# Mutational analysis of a minibinder against a T5 Orf172 domain protein

The target is the bacteriophage T5 Orf172 DNA-binding domain-containing protein from Kyanoviridae.

Target sequence: MNGQKLPKPFLHESVDPKPFNGFDRDDKRPGYAYVYVFAECSRHGIPMGNVKIGYTTSITKRYKELQHSNGNRLKLMGYWRGEDIRMKHFETSAHYVAMDNHRHGEWFHFKNTREIEQLVKTISELSNETPRP

Starting binder sequence: MNADDVLKELKKLMKKHMTSLSDKEIDAIVKQVKKELEKAQRKNPGMNIMDIANKVKLLLLKVIYAFDPTLIQEAVEAAKELREEFRRRVRAQ

Folding the sequences together gives this model.
Amino acid sequence: MNGQKLPKPFLHESVDPKPFNGFDRDDKRPGYAYVYVFAECSRHGIPMGNVKIGYTTSITKRYKELQHSNGNRLKLMGYWRGEDIRMKHFETSAHYVAMDNHRHGEWFHFKNTREIEQLVKTISELSNETPRP
Amino acid sequence: MNADDVLKELKKLMKKHMTSLSDKEIDAIVKQVKKELEKAQRKNPGMNIMDIANKVKLLLLKVIYAFDPTLIQEAVEAAKELREEFRRRVRAQ
């Protein structure tokens, strides 16, 4: 496999009721996929604890699907992009990082925003290559 | 209980769960995990045995993902058992 770098996660908060709008259409590229972390938030944009960790070929489409069926605002806490087969295995690693917080399906529960941020940081560390000279 | 105890158990669990790896490959992976663990211990000299076990399991996944991502599910099984083993040892003290 080519050793492509995963994109860095980003975090944002929204106090505006308008949702995260996702990325433009050039995010859909053959052979690429994402692992993502979405948090359910209060109407004020504060994560309430529930987090979905998943895999998709389009974060924008997945966000719309998840938001449609969820009365709480969703906030993208982190994401990683890479070759689709590698990203499926990366999703497995991300689920393992969160396993003690598992609720059911691909949903996990964390006590506060800081724990969710630590989750994202820990998952990001799994993508880093062993240091080189 | 110390870092060498955790790494010895890791090697045992890799042999049990990651049967497609040769002994040489397992030894090389454990050596890399040990190297990274020593860096982490220098940054946090106060790591207790559960801190060490938790770090080793994450380092295993990181090293395996770089080596061969198709082995991640097997590495997860080894990591689960490693954590449970050291939970048991700590409780028994």

All structures and binding changes described here are computed predictions, and none has been checked by measurement.

## Leu61Glu

Leu61, in binder helix 3, rests against target Tyr96. Replacing it with glutamate is predicted to be strongly deleterious. The variant cannot be placed reliably, probably because a charged carboxylate suits this hydrophobic contact poorly.

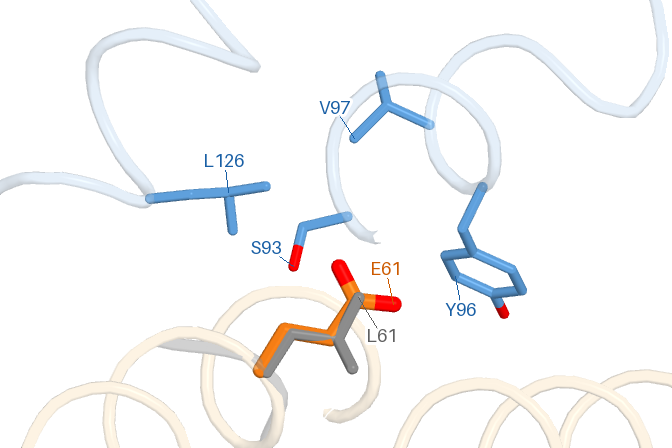
Leu61Glu overlaid on the reference pose, with the old side chain gray, the new one orange and target Ser93, Tyr96, Val97 and Leu126 blue. Throughout, dashed lines are the polar contacts of just the one model drawn; the text goes by what most predictions agree on, which may be fewer bonds.

## Lys55Tyr

Lys55, also in helix 3, only grazes target Glu125. The tyrosine variant underperforms the starting design by a wide margin in silico. Tyr55 finds no lasting partner, and the binder shifts, gaining contact with target His89 but losing contacts with Asn128 and Thr130. The lysine's charge may have helped to orient it.

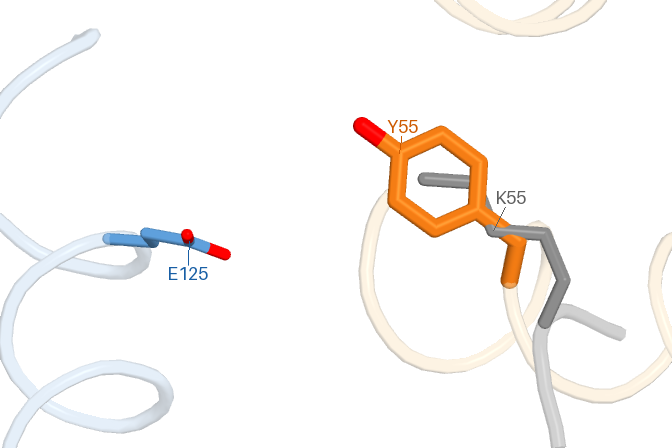
Lys55Tyr beside target Glu125.

## Pro69Ala

Pro69, in binder helix 4, touches target Arg86 and His89 and hydrogen-bonds to His89 through its backbone. Alanine is predicted to be beneficial, and this variant becomes the reference. Ala69 keeps both interactions with His89, and its small, helix-favoring side chain may let the backbone settle more comfortably.

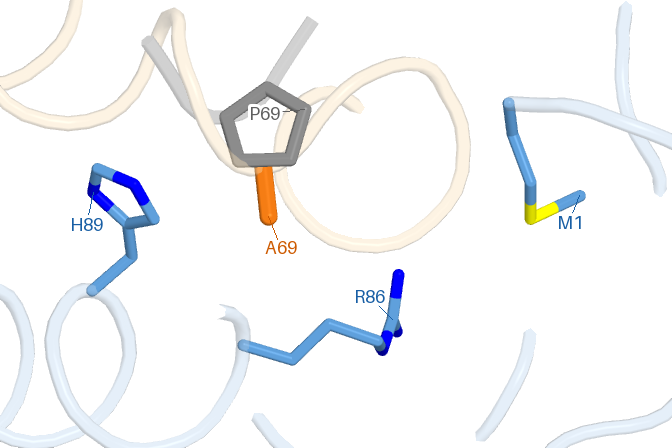
Pro69Ala with target Met1, Arg86 and His89.

## Val76Leu

Further along helix 4, Val76 lies against target Tyr96. Leucine here is predicted to be strongly deleterious. It still meets Tyr96, but binder Lys80 loses target Met99, suggesting that the extra bulk props the helices apart.

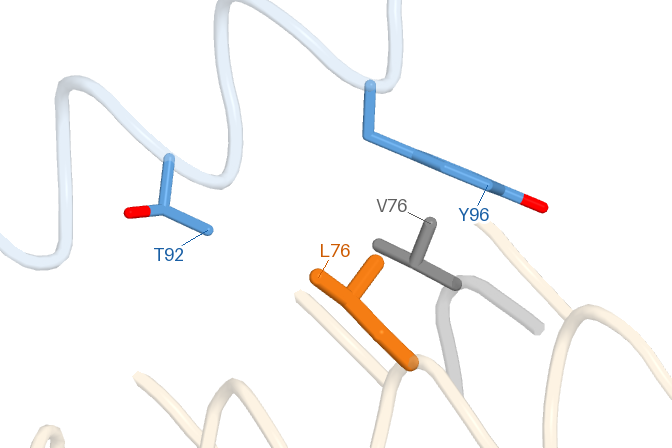
Val76Leu near target Thr92 and Tyr96.

## Val76Met

Methionine next replaces the same valine beside target Tyr96. The variant falls far below the reference in silico and yields no dependable binding geometry. Both longer hydrophobic residues fare badly, which points to limited room.

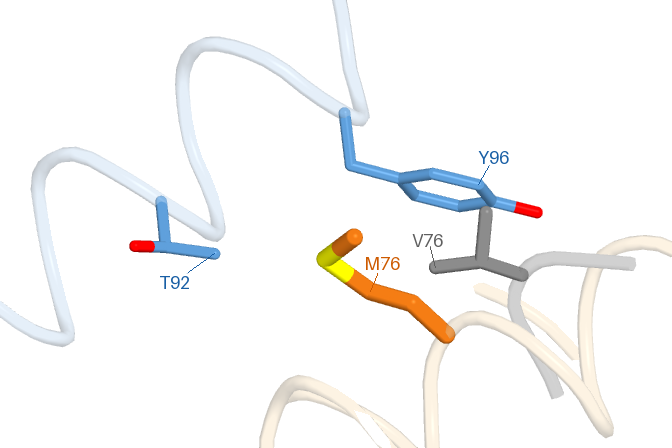
Val76Met near target Thr92 and Tyr96.

## Leu58Phe

Leu58, in helix 3, contacts target Thr122. With phenylalanine, the binder underperforms in silico. The ring also reaches target Val97, Glu125 and Leu126, and binder Lys62 gains Glu125, so the wider contact does not explain the decline.

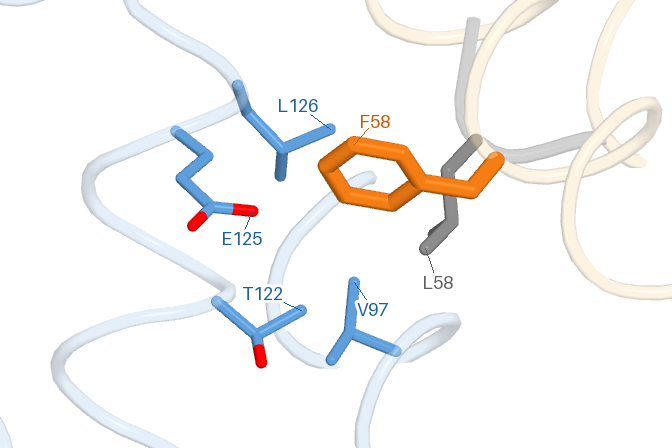
Leu58Phe among target Val97, Thr122, Glu125 and Leu126.

## Asn48Ser/Tyr65Phe

Asn48 lies in a binder loop without a regular target partner. Tyr65, in helix 3, touches target Arg86 and Phe90 and hydrogen-bonds to Arg86, including to its backbone. The double mutant outperforms the reference in silico and replaces it.

Ser48 stays clear of the target. Phe65 loses the bond to the Arg86 backbone, keeps the other interactions and adds target Ser127, while binder Ala28 loses target Pro133. A ring without a hydroxyl may suit this site better, although neither mutation is tested alone.

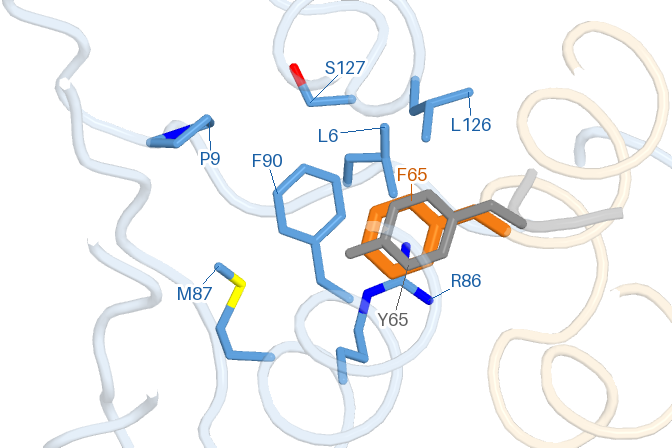
Tyr65Phe with target Leu6, Pro9, Arg86, Met87, Phe90, Leu126 and Ser127.

## Ala69Ser/Arg83Leu

In the current reference, Ala69 touches target Arg86 and His89, and Arg83 in helix 4 forms a salt bridge with target Asp100. Changing both is predicted to be strongly deleterious. The binder moves, and although Ser69 and Lys80 gain hydrogen bonds to target His89 and Tyr96 respectively, Leu83 merely brushes Tyr96. The lost salt bridge is a plausible cause, but the serine may contribute.

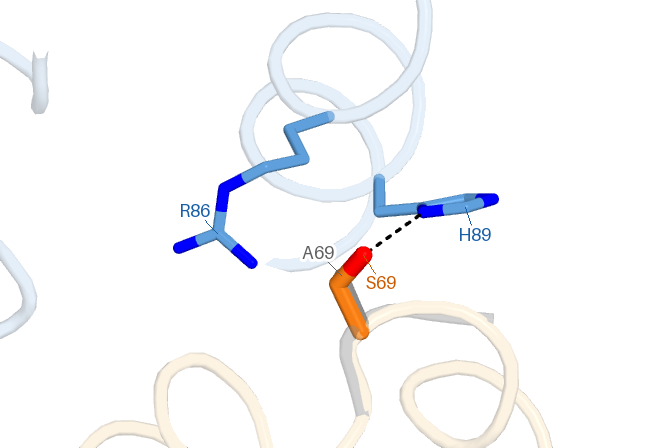
Ala69Ser beside target Arg86 and His89.

## Thr70Val

Thr70, in helix 4, makes marginal contact with target His89. The valine variant underperforms in silico, even though it meets His89 more fully. The hydroxyl may be preferable at a position that is probably partly exposed to water.

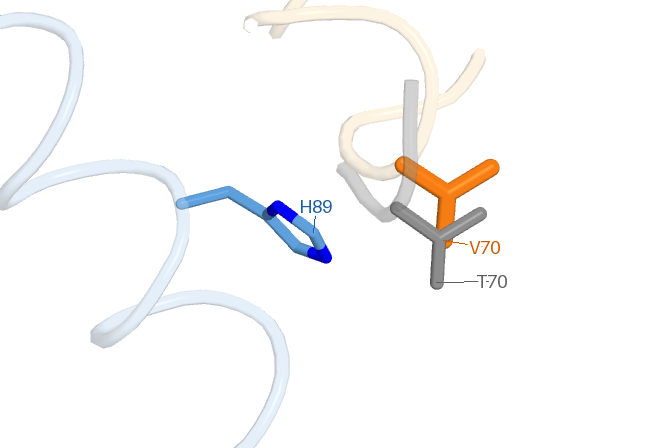
Thr70Val beside target His89.

## Leu58Arg

Leu58 now lies against target Thr122 and Leu126. Arginine in its place is predicted to be deleterious and scarcely reaches either residue. Together with the phenylalanine result, this suggests a site that prefers a medium-sized aliphatic side chain.

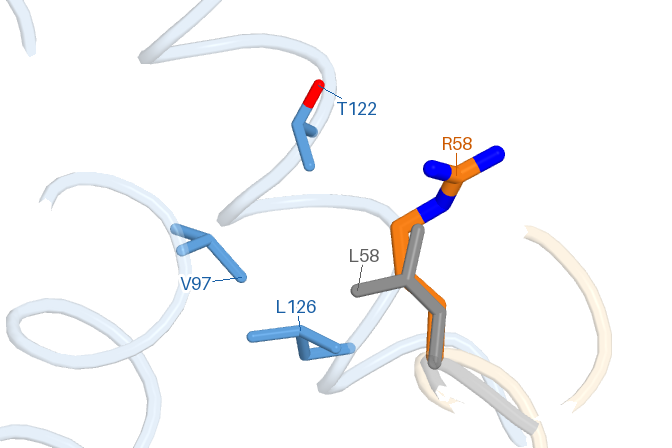
Leu58Arg with target Val97, Thr122 and Leu126.

## Arg87Gln

Arg87, in helix 4, has no persistent contact with the target. Glutamine is predicted to be neutral, and the reference is retained. Gln87 is equally unengaged, and binder Leu58 loses target Thr122 without evident cost.

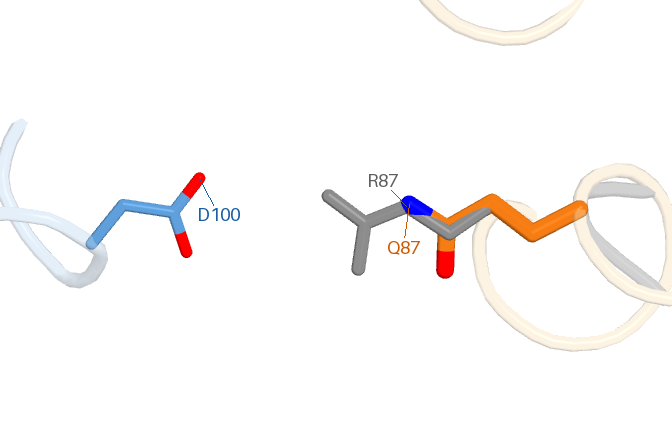
Arg87Gln with target Asp100.

## Leu61Phe

Phenylalanine replaces Leu61 at its contact with target Tyr96. In silico, the variant underperforms severely. Phe61 still touches Tyr96, and binder Lys80 gains a backbone hydrogen bond to that tyrosine. The contacts reveal no defect, though the rigid ring may fit less well than leucine.

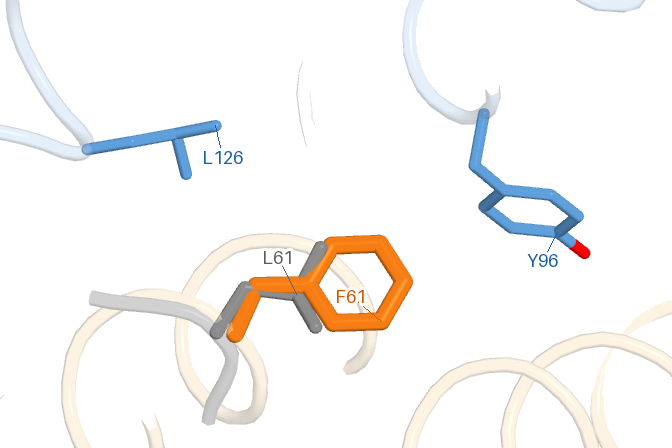
Leu61Phe with target Tyr96 and Leu126.

## Ala69Val

Valine replaces Ala69, which sits against target Arg86 and His89. The mutation is predicted to be deleterious. Val69 keeps both partners and makes a backbone hydrogen bond to His89, so the cost may lie in its branched side chain, which is bulkier and less suited to a helix.

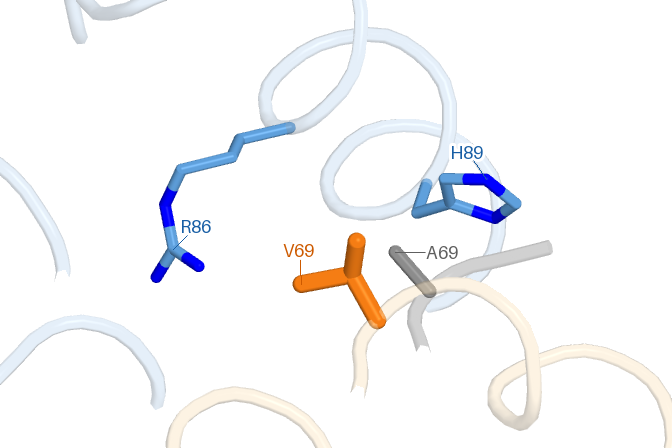
Ala69Val beside target Arg86 and His89.

## Phe67Ala

Phe67, in helix 3, touches target Met1. Trimming it to alanine gives a variant that underperforms in silico. Ala67 contacts target Asn2 instead, and the missing ring may have supported either the target's N-terminus or the binder's own fold.

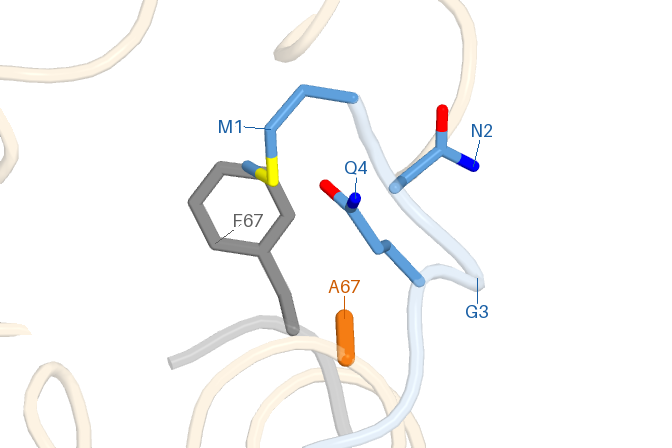
Phe67Ala with target Met1, Asn2, Gly3 and Gln4.

## Leu61Tyr

Tyrosine is introduced where Leu61 meets target Tyr96. The predicted effect is strongly deleterious, and no credible bound arrangement emerges. Since an acid and two aromatics all fare badly here, the site appears to need leucine's shape as well as its hydrophobicity.

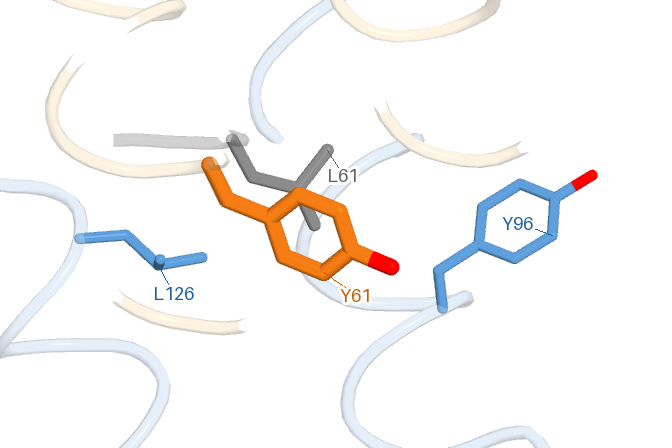
Leu61Tyr with target Tyr96 and Leu126.

## Phe65Tyr/Ala69Glu

Phe65 touches target Arg86, Phe90 and Ser127, while Ala69 touches Arg86 and His89. The double mutant greatly underperforms the reference in silico. Tyr65 regains its hydrogen bond to the Arg86 backbone and trades Ser127 for His89, and Glu69 forms a salt bridge with Arg86. These polar interactions may not repay the cost of crowding and of shedding water, but the two mutations cannot be judged separately.

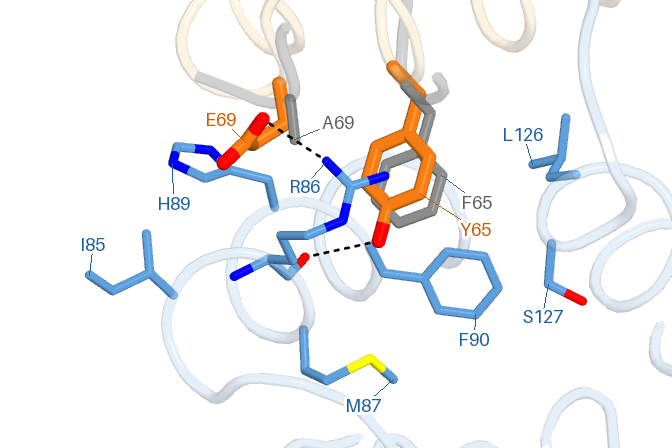
Phe65Tyr/Ala69Glu with target Ile85, Arg86, Met87, His89, Phe90, Leu126 and Ser127.

## Gln73Glu

Gln73, in helix 4, only skims target Thr92. Glutamate is predicted to be beneficial and is carried into the reference. Glu73 lies against Thr92 and hydrogen-bonds to both it and target His89. The carboxylate probably offers better acceptors for these polar residues with almost no change in size.

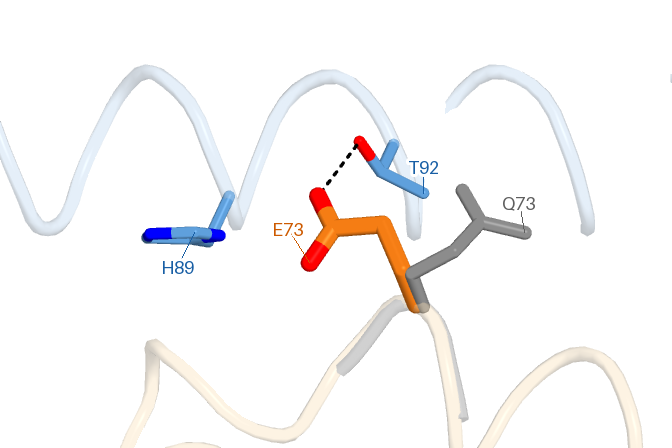
Gln73Glu beside target His89 and Thr92.

## Ala66Ser

Ala66, in helix 3, lightly touches target Asn128. Serine is predicted to be neutral and is not adopted. Ser66 hydrogen-bonds to the backbone of target Thr130, and binder Ala28 and Lys62 gain contacts with target Pro133 and Thr130 respectively. Binder Ala69 loses target His89, however, which may offset these gains.

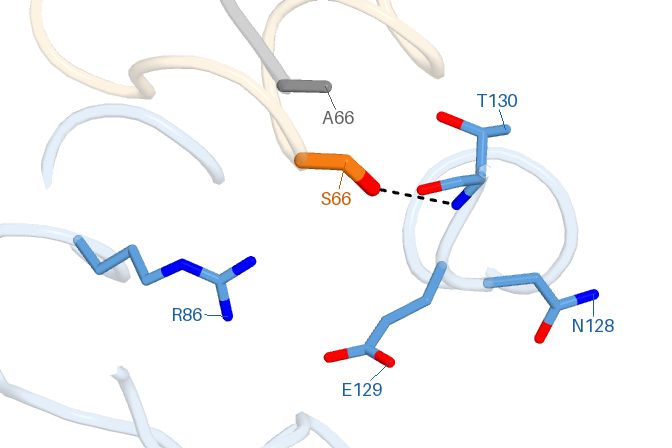
Ala66Ser with target Arg86, Asn128, Glu129 and Thr130.

## The resulting design

The best design carries Asn48Ser/Tyr65Phe/Pro69Ala/Gln73Glu. It far outperforms the starting binder in silico, and its interface is predicted with confidence.

Final binder sequence: MNADDVLKELKKLMKKHMTSLSDKEIDAIVKQVKKELEKAQRKNPGMSIMDIANKVKLLLLKVIFAFDATLIEEAVEAAKELREEFRRRVRAQ

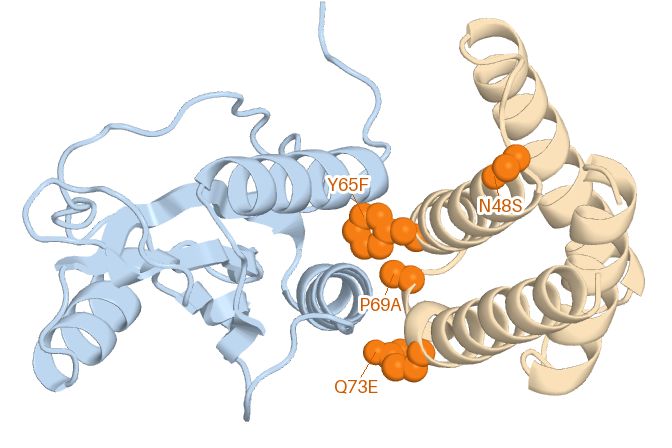
The final complex, with the target pale blue, the binder pale orange and the side chains that differ from the start as orange spheres.

## What the target requires of a binder

The predictions favor a close fit of binder helices 3 and 4 around target Tyr96, which is contacted by Lys57, Leu61, Val76, Ala79 and Lys80. Leucine is preferred at position 61 and valine at 76, where every replacement tried is predicted to be strongly deleterious. Leucine is also favored at 58, facing target Thr122 and Leu126, with binder Lys62 alongside against Leu126 and Asn128.

Around target Arg86, His89 and Phe90, the favored combination is phenylalanine at binder position 65, supported only by double mutants, and a small alanine at 69. Target His89 and Thr92 are served by Ile72 and by a hydrogen-bonding glutamate at 73. Lys55, Phe67 and Thr70 are best retained, as probably is Arg83 for its salt bridge to target Asp100, whereas positions 66 and 87 tolerate the polar substitutions tried.

The predictions argue against charged or aromatic residues at 58 and 61, longer side chains at 76 and added bulk at 69. Extra contacts alone are a poor guide, since several variants gain them and still underperform in silico.